# Mutating a minibinder against a BolA-like protein

The target is a BolA-like protein from Strongyloidea, possibly a single domain of it. The site of interest combines a helical stretch, a neighboring strand and the adjoining loops.

Target sequence: MGTYSMLSVRFRLSFLTTRFCSTKTPAELRMTQLLKDKIAGVTDVEVNDVSSGCGSMYSVFVESTSFKGLSKVAQHKMITGILKDEIKDMHGLSITTKVPK

Starting binder, 80 residues: DYKYRYFLFKTIINETEEEEADKEAKDIAKLSKKEIEEFLYFFKIMIKKDKKKKKLIIRIYRRLIKLLKKSGKSLYLLIV

Here is the predicted structure of the unmutated complex.
């Protein structure tokens, strides 16, 4: 056990996340894992709640070798198909796709 | 449904180069009838609103209409 209480450590990490890394909500983590599991050849995934944690607006980034040769419609349809149930509760969604170099 | 397709439409317009327009139109033509109808509506709106991307929007739209006529899709979608 460190010299900090669990509450004190959690509070400090919340202050520091903007400088070093973001703390992800459970929904962001779950969707990130779904995309990693379902899309072949994933090299990077980032899911961000852009509604300050309200769960209503998300930004999704996926980089995958499986996107090579696909149109943007095809790439985005793959992502929205995987996140079909999650999208039902969203007010906004932004998707960005990339083919690795 | 409708919200996600609007965001997809905006992303296509923002990320597609003119030389990729035909490929995008081909894949849009493979969507369901409902999805195609929504995209046609969004194209008509955005041609008037997005002057920077107007040429790209028109090229994708014209190619999509041509593909839909070839495939025998309902001409009602093509009136406008």
């Amino acid at each position: 056990m460190g010299t900090y209480s669990m509450l004190s450590v959690r509070f400090r990490l919340s202050f520091l996340t903007t400088r070093f890394c973001s703390t992800k909500t459970p929904a962001e983590l779950r969707m990130t894992q779904l995309l990693k599991d379902k899309i072949a050849g994933v090299t990077d995934v980032e899911v961000n709640d852009v509604s300050s944690g309200c769960g209503s607006m998300y930004s999704v980034f996926v980089e995958s070798t499986s996107f090579k040769g696909l149109s943007k419609v095809a790439q985005h349809k793959m992502i929205t198909g995987i996140l079909k149930d999650e999208i039902k509760d969203m007010h906004g969604l932004s998707i960005t796709t990339k083919v690795p170099k | 449904d409708y919200k996600y397709r609007y965001f997809l439409f905006k992303t296509i317009i923002n990320e597609t180069e003119e030389e990729e327009a035909d490929k995008e139109a081909k894949d849009i033509a493979k969507l369901s009838k409902k999805e195609i109808e929504e995209f046609l509506y969004f194209f008509k709106i955005m041609i008037k609103k997005d002057k920077k991307k107007k040429k790209l929007i028109i090229r994708i739209y014209r190619r999509l209409i041509k593909l839909l006529k070839k495939s025998g899709k309902s001409l009602y979608l093509l009136i406008v």

All structures here are models, and every effect on binding is a prediction drawn from them, not a measurement. The starting binder has no reliable bound pose. Each round mutates the best design so far, called the incumbent, and is judged against it. Mutations are always in the binder.

1. T16V brings a large increase in predicted affinity and becomes the incumbent. The binder now settles into a defined pose, with V16, in the loop after its first helix, resting against target K72. Replacing threonine's hydroxyl with a methyl plausibly suits the hydrocarbon stem of that lysine, though one contact hardly explains so large a change.

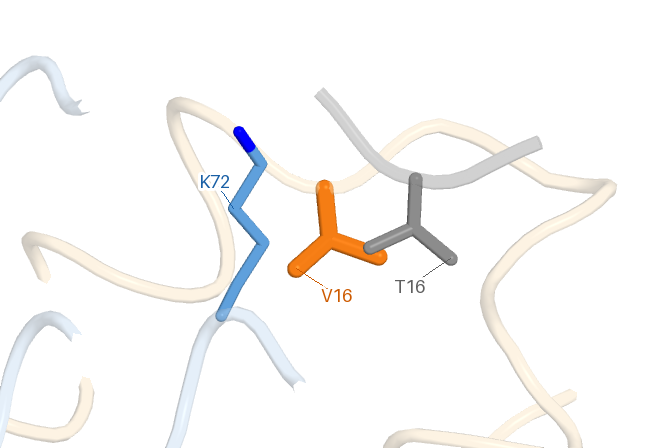
T16V beside target K72, with the old side chain gray, the new one orange and target residues blue. Here and below, any dashes link polar atoms that lie close in one sampled model; the text follows the consensus of the predictions, so the two can differ.

2. With F7L, predicted affinity decreases sharply. The phenylalanine, in the first helix, lies across target I87, M90, H91, G92 and L93, whereas the leucine variant has no dependable pose. In this background, the interface seems to need the ring's broad coverage.

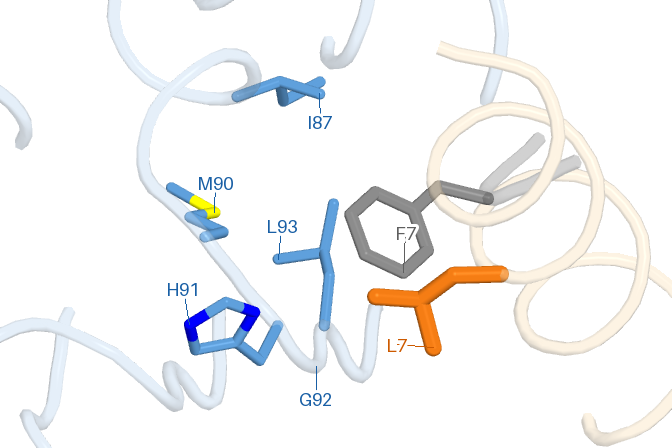
F7L overlaid on the earlier pose, near target I87, M90, H91, G92 and L93.

3. F7L/D27V/I28V also causes a large decrease in predicted affinity, and no clear pose emerges. Besides removing the ring, it changes two second-helix residues: D27, which hydrogen-bonds to target S71, and I28, which touches target V73. F7L alone is already this disruptive, so little can be inferred about the valines.

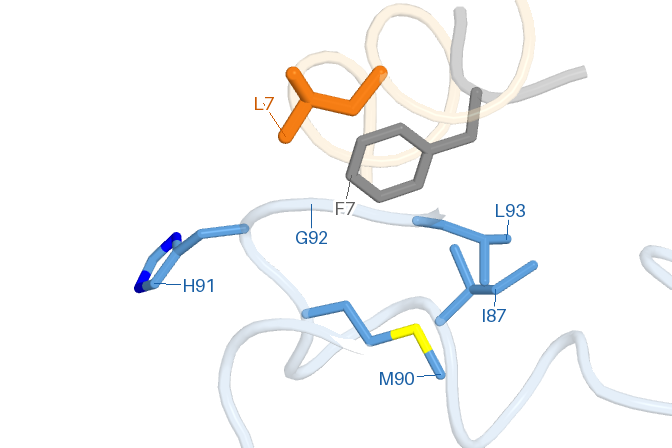
F7L from the triple mutant, overlaid on the earlier pose by target I87 and M90 to L93.

4. Predicted affinity decreases steeply with E15K. In the first helix, E15 hydrogen-bonds to target H76 and to the side chain and backbone of T97, while lying against K72 and T96. Lysine cannot accept those bonds and would put positive charge near target K72, which may be why the pose dissolves.

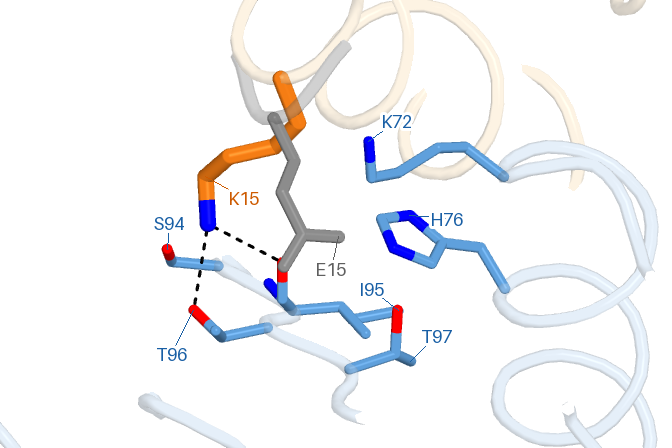
E15K with target K72, H76 and S94 to T97.

5. Y4R produces a large decrease in predicted affinity. Y4, early in the first helix, covers target T80, G81 and K84; with arginine, the model cannot place the binder reliably. A flat ring probably fits the surface over that glycine better than a flexible cation next to a lysine.

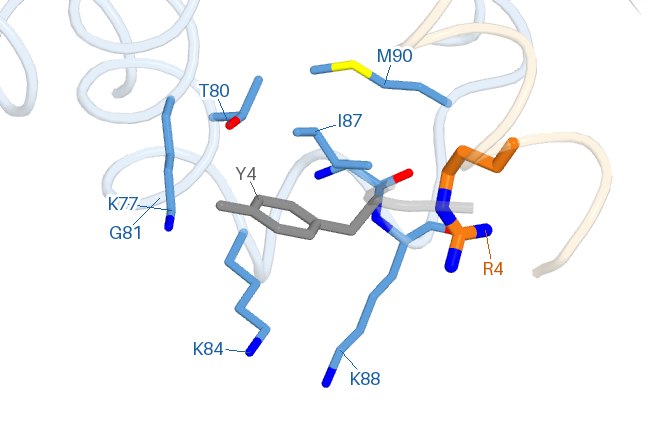
Y4R superimposed on the earlier pose, near target T80, G81, K84 and I87.

6. For K10L/T11S/D27E, predicted affinity decreases greatly. Position 10 makes no lasting contact before or after. In the first helix, S11 retains a hydrogen bond to target H76 and contact with I95, but loses threonine's contacts with L93 and S94. E27 exchanges a hydrogen bond to target S71 for added contact with V73. The missing threonine methyl may matter, but these mutations are not tested separately.

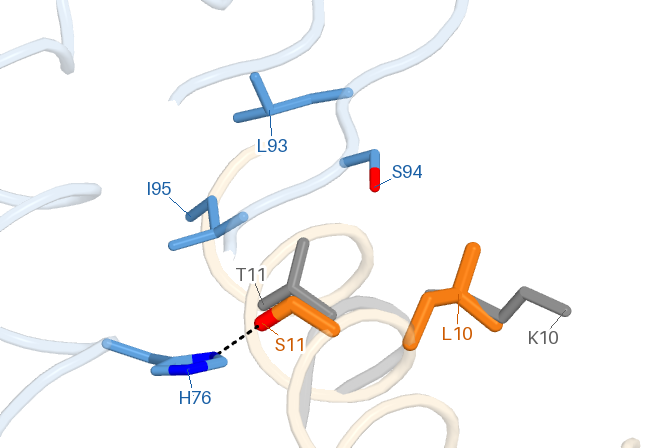
T11S and K10L with target H76, L93, S94 and I95.

7. K23M decreases predicted affinity. In the second helix, both lysine and methionine lean on target S71, so the contacts do not explain the loss.

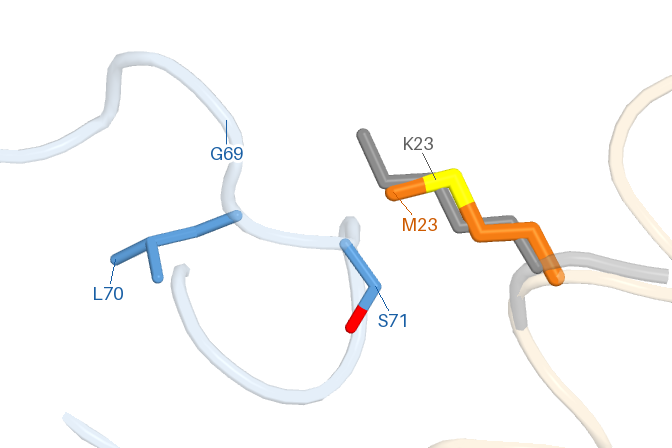
K23M beside target G69, L70 and S71.

8. A decrease in predicted affinity follows F7I/E24D/D27E. Of the ring's target partners, I7 keeps only I87 and L93. In the second helix, E24 hydrogen-bonds to the backbone of target K72 and V73, but the shorter D24 keeps only the K72 bond. E27 again touches target S71 and V73. Thinner contact at both ends of the site is a possible cause, with no single mutation to blame.

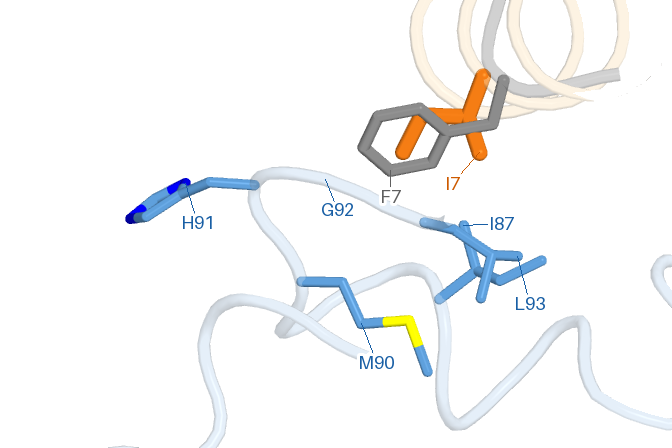
F7I with target I87, M90, H91, G92 and L93.

9. With F7K, the decrease in predicted affinity is large. The ring's contacts from target I87 to L93 give way to an uncertain pose. A charged amine is probably costly to bury against the greasy side chains of target I87, M90 and L93.

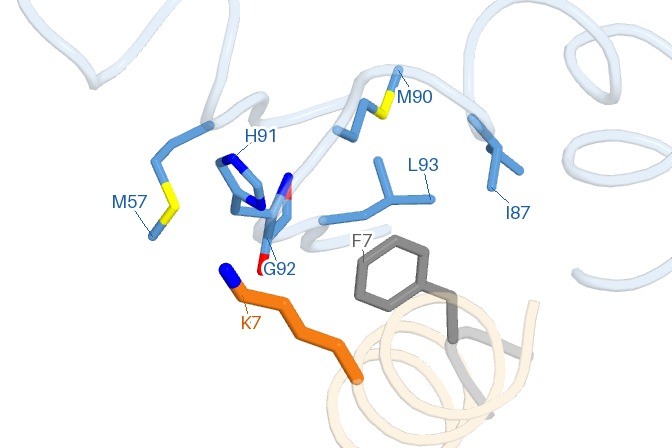
F7K placed on the earlier pose, near target M57, I87, M90 and L93.

10. L8A/T11Q/E35Y decreases predicted affinity greatly and leaves no settled pose. Alanine shortens first-helix L8, which lies on target H76, K77 and T80. Glutamine lengthens the compact T11 beside target H76 and the strand. Tyrosine removes the salt bridge from E35, in the third helix, to target K77. Any of these could contribute.

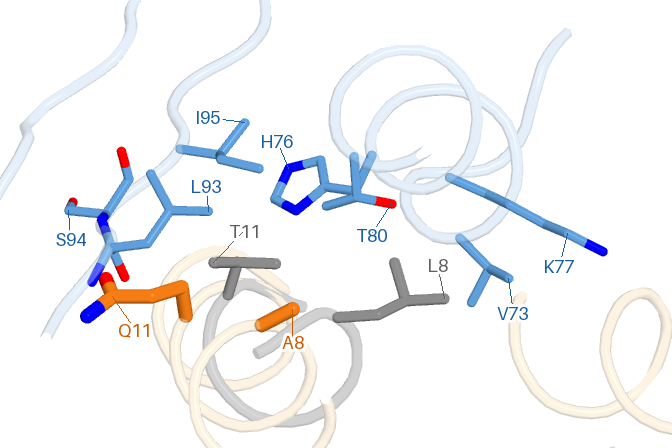
T11Q and L8A overlaid on the earlier pose, with target H76, K77, T80 and L93 to I95.

11. Under E15Q, predicted affinity decreases sharply. Glutamine hydrogen-bonds to the backbone of target I95 and T97, but loses glutamate's bonds to the H76 and T97 side chains. Farther away, binder K3 loses its hydrogen bonds too. Together with E15K, this suggests that the position needs a carboxylate, since a similar shape does not suffice.

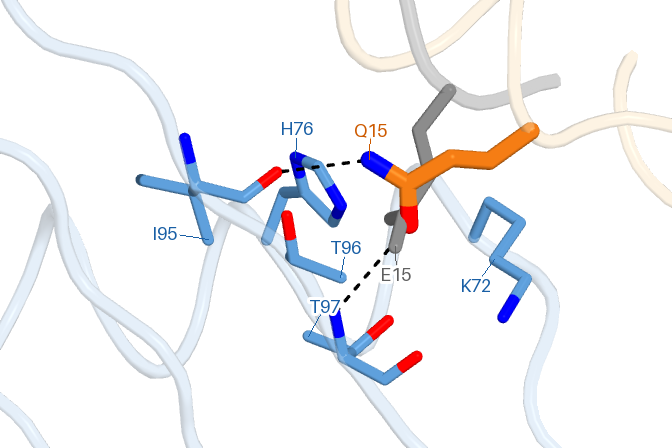
E15Q with target K72, H76, I95, T96 and T97.

12. E24W leads to a decrease in predicted affinity. Tryptophan still touches target K72 and V73, but glutamate's hydrogen bonds to their backbone disappear. Backbone NH groups at the start of a helix lack their usual partners and welcome a carboxylate, a role the indole apparently cannot fill.

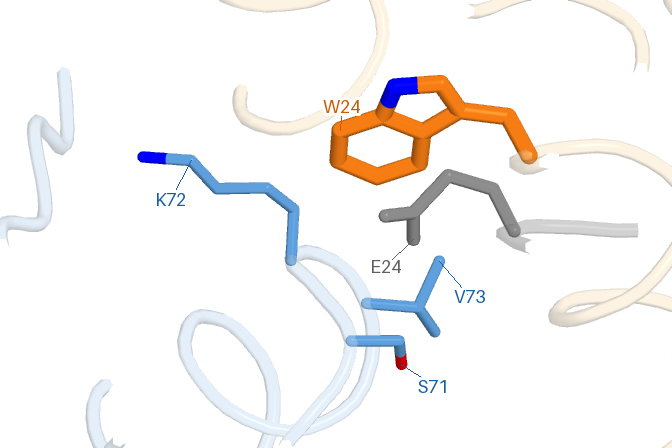
E24W with target S71, K72 and V73.

13. Predicted affinity decreases with K3L. At the front of the first helix, K3 hydrogen-bonds to the backbone of target K88 and M90. Leucine only grazes target H91, G92 and L93, and binder F7 loses its hold on I87, M90 and H91. The lysine's amine likely secures this end by binding exposed carbonyls.

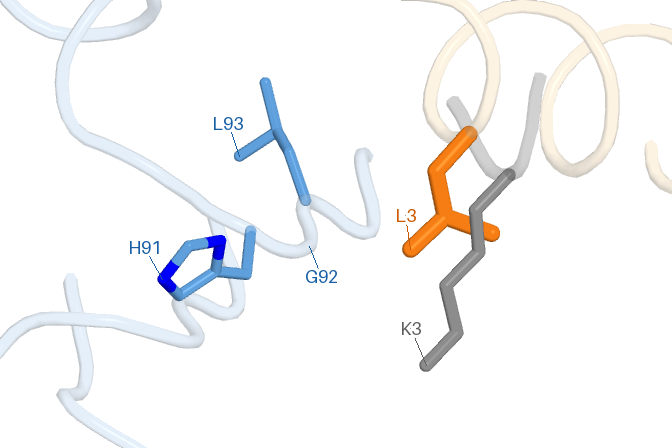
K3L near target H91, G92 and L93, with the old binder laid onto the new pose.

14. E24D by itself gives a large decrease in predicted affinity, with no trustworthy pose. Aspartate keeps the charge but is one carbon shorter, so it may struggle to reach the backbone of both target K72 and V73. It does hold a pose in round 8, so the severity appears to depend on the accompanying mutations.

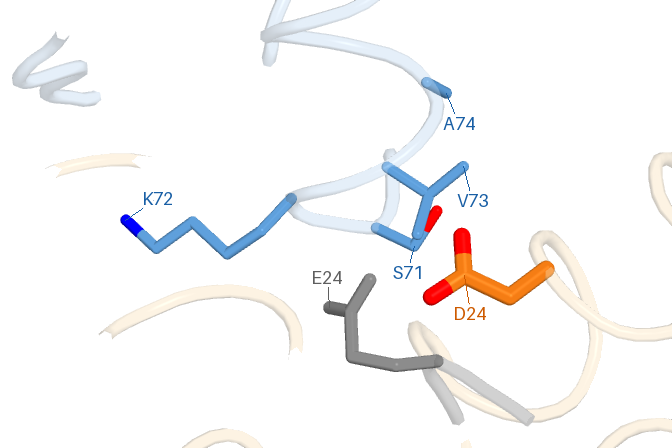
E24D superimposed on the earlier pose, by target S71, K72, V73 and A74.

15. When E24G is introduced, predicted affinity decreases steeply. Glycine makes no lasting contact where glutamate engages target S71, K72 and V73, and binder V16 slips off K72. It may also loosen the second helix. The three replacements at this position suggest that both length and an acidic tip matter.

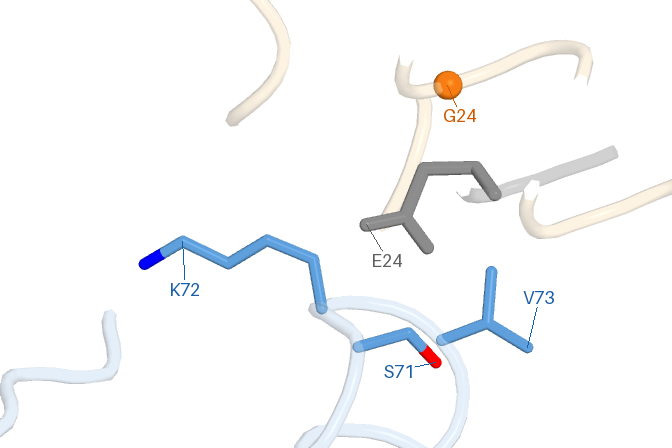
E24G with target S71, K72 and V73.

16. The effect of E35K is a large decrease in predicted affinity. E35 forms a salt bridge with target K77, and the lysine variant has no well-defined pose. Turning that attraction into repulsion is the likely cause.

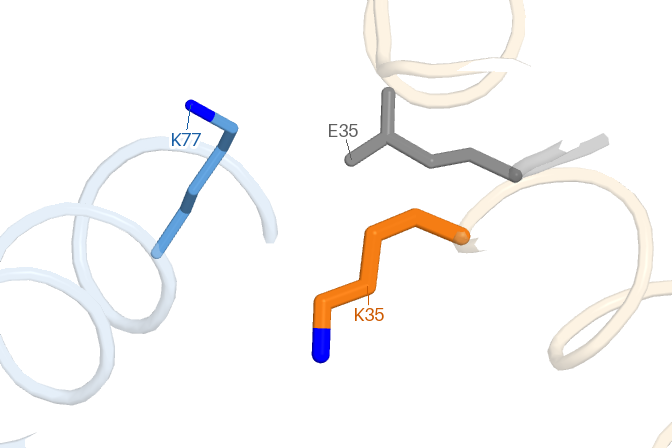
E35K and target K77.

17. D27E/L31M/Y76K increases predicted affinity and replaces the incumbent. E27 gives up aspartate's hydrogen bond to target S71 but rests on both S71 and V73. In a loop, L31 touches target K77, while M31 only brushes V73. Binder position 76, in the fifth helix, has no lasting target contact either way. Glutamate's reach may help, but D27E also appears in two losing combinations, and the gain cannot be assigned to one mutation.

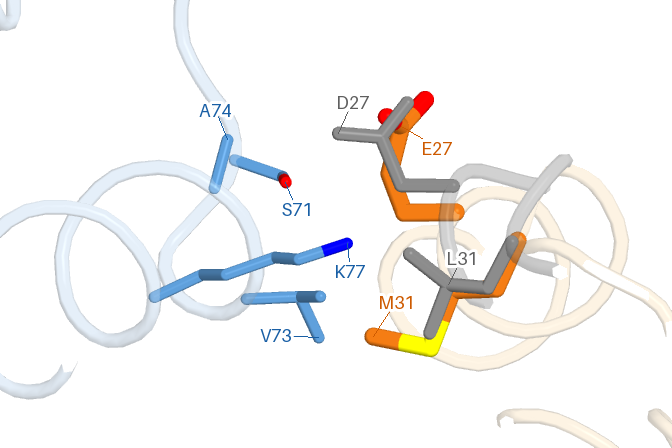
D27E and L31M with target S71, V73, A74 and K77.

18. With E27R, predicted affinity decreases greatly. Glutamate's contacts with target S71 and V73 are lost along with any clear pose. Arginine may be too bulky here, or its charge may be unwelcome near the start of a lysine-rich target helix.

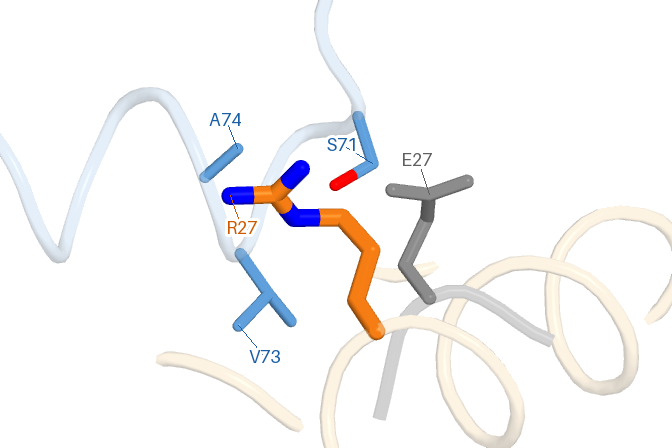
E27R overlaid on the earlier pose, near target S71, V73 and A74.

19. F7L, made on the current incumbent, increases predicted affinity and is kept. Leucine touches only target G92, but binder Y4 now hydrogen-bonds to target T80 and the G81 backbone, and takes over contact with I87. The smaller residue may let Y4 settle differently. The same mutation is strongly unfavorable in round 2, so its effect depends on the round 17 changes, though the contacts do not show how.

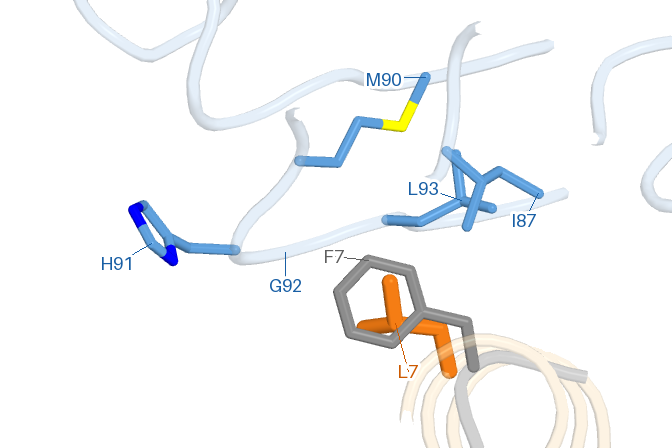
F7L with target I87, M90, H91, G92 and L93.

The best design overall is F7L/T16V/D27E/L31M/Y76K, with a confidently modeled interface and a large increase in predicted affinity over the start.

Final sequence: DYKYRYLLFKTIINEVEEEEADKEAKEIAKMSKKEIEEFLYFFKIMIKKDKKKKKLIIRIYRRLIKLLKKSGKSLKLLIV

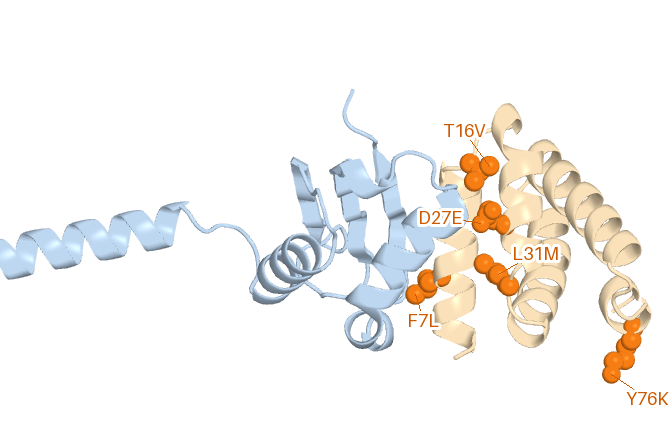
The final complex, with the target pale blue, the binder pale orange and side chains that differ from the start as orange spheres.

Against this target, the predictions favor a first helix that spans the target's helix and strand. It carries a lysine at 3 for the K88 and M90 backbone, a tyrosine at 4 over T80, K84 and I87, and a glutamate at 15 for H76 and T97. Nonpolar L8 and I12 and the compact, hydrogen-bonding T11 surround target H76, although none is tested alone. Just beyond, valine at 16 is preferred to threonine against target K72. Position 7 suits a hydrophobic residue whose best size depends on the rest of the binder.

The predictions also favor acidic residues facing the target's lysine-bearing helix: glutamate at 24 for the K72 and V73 backbone, and at 35 for K77. In the final model, binder E20 also pairs with target K72, while K23, E27 and I28 cover target S71 and V73. The changes to avoid are positive charge at binder positions 4, 7, 15, 27 or 35, nonpolar replacement of K3 or K23, and even close substitutes for E15 or E24.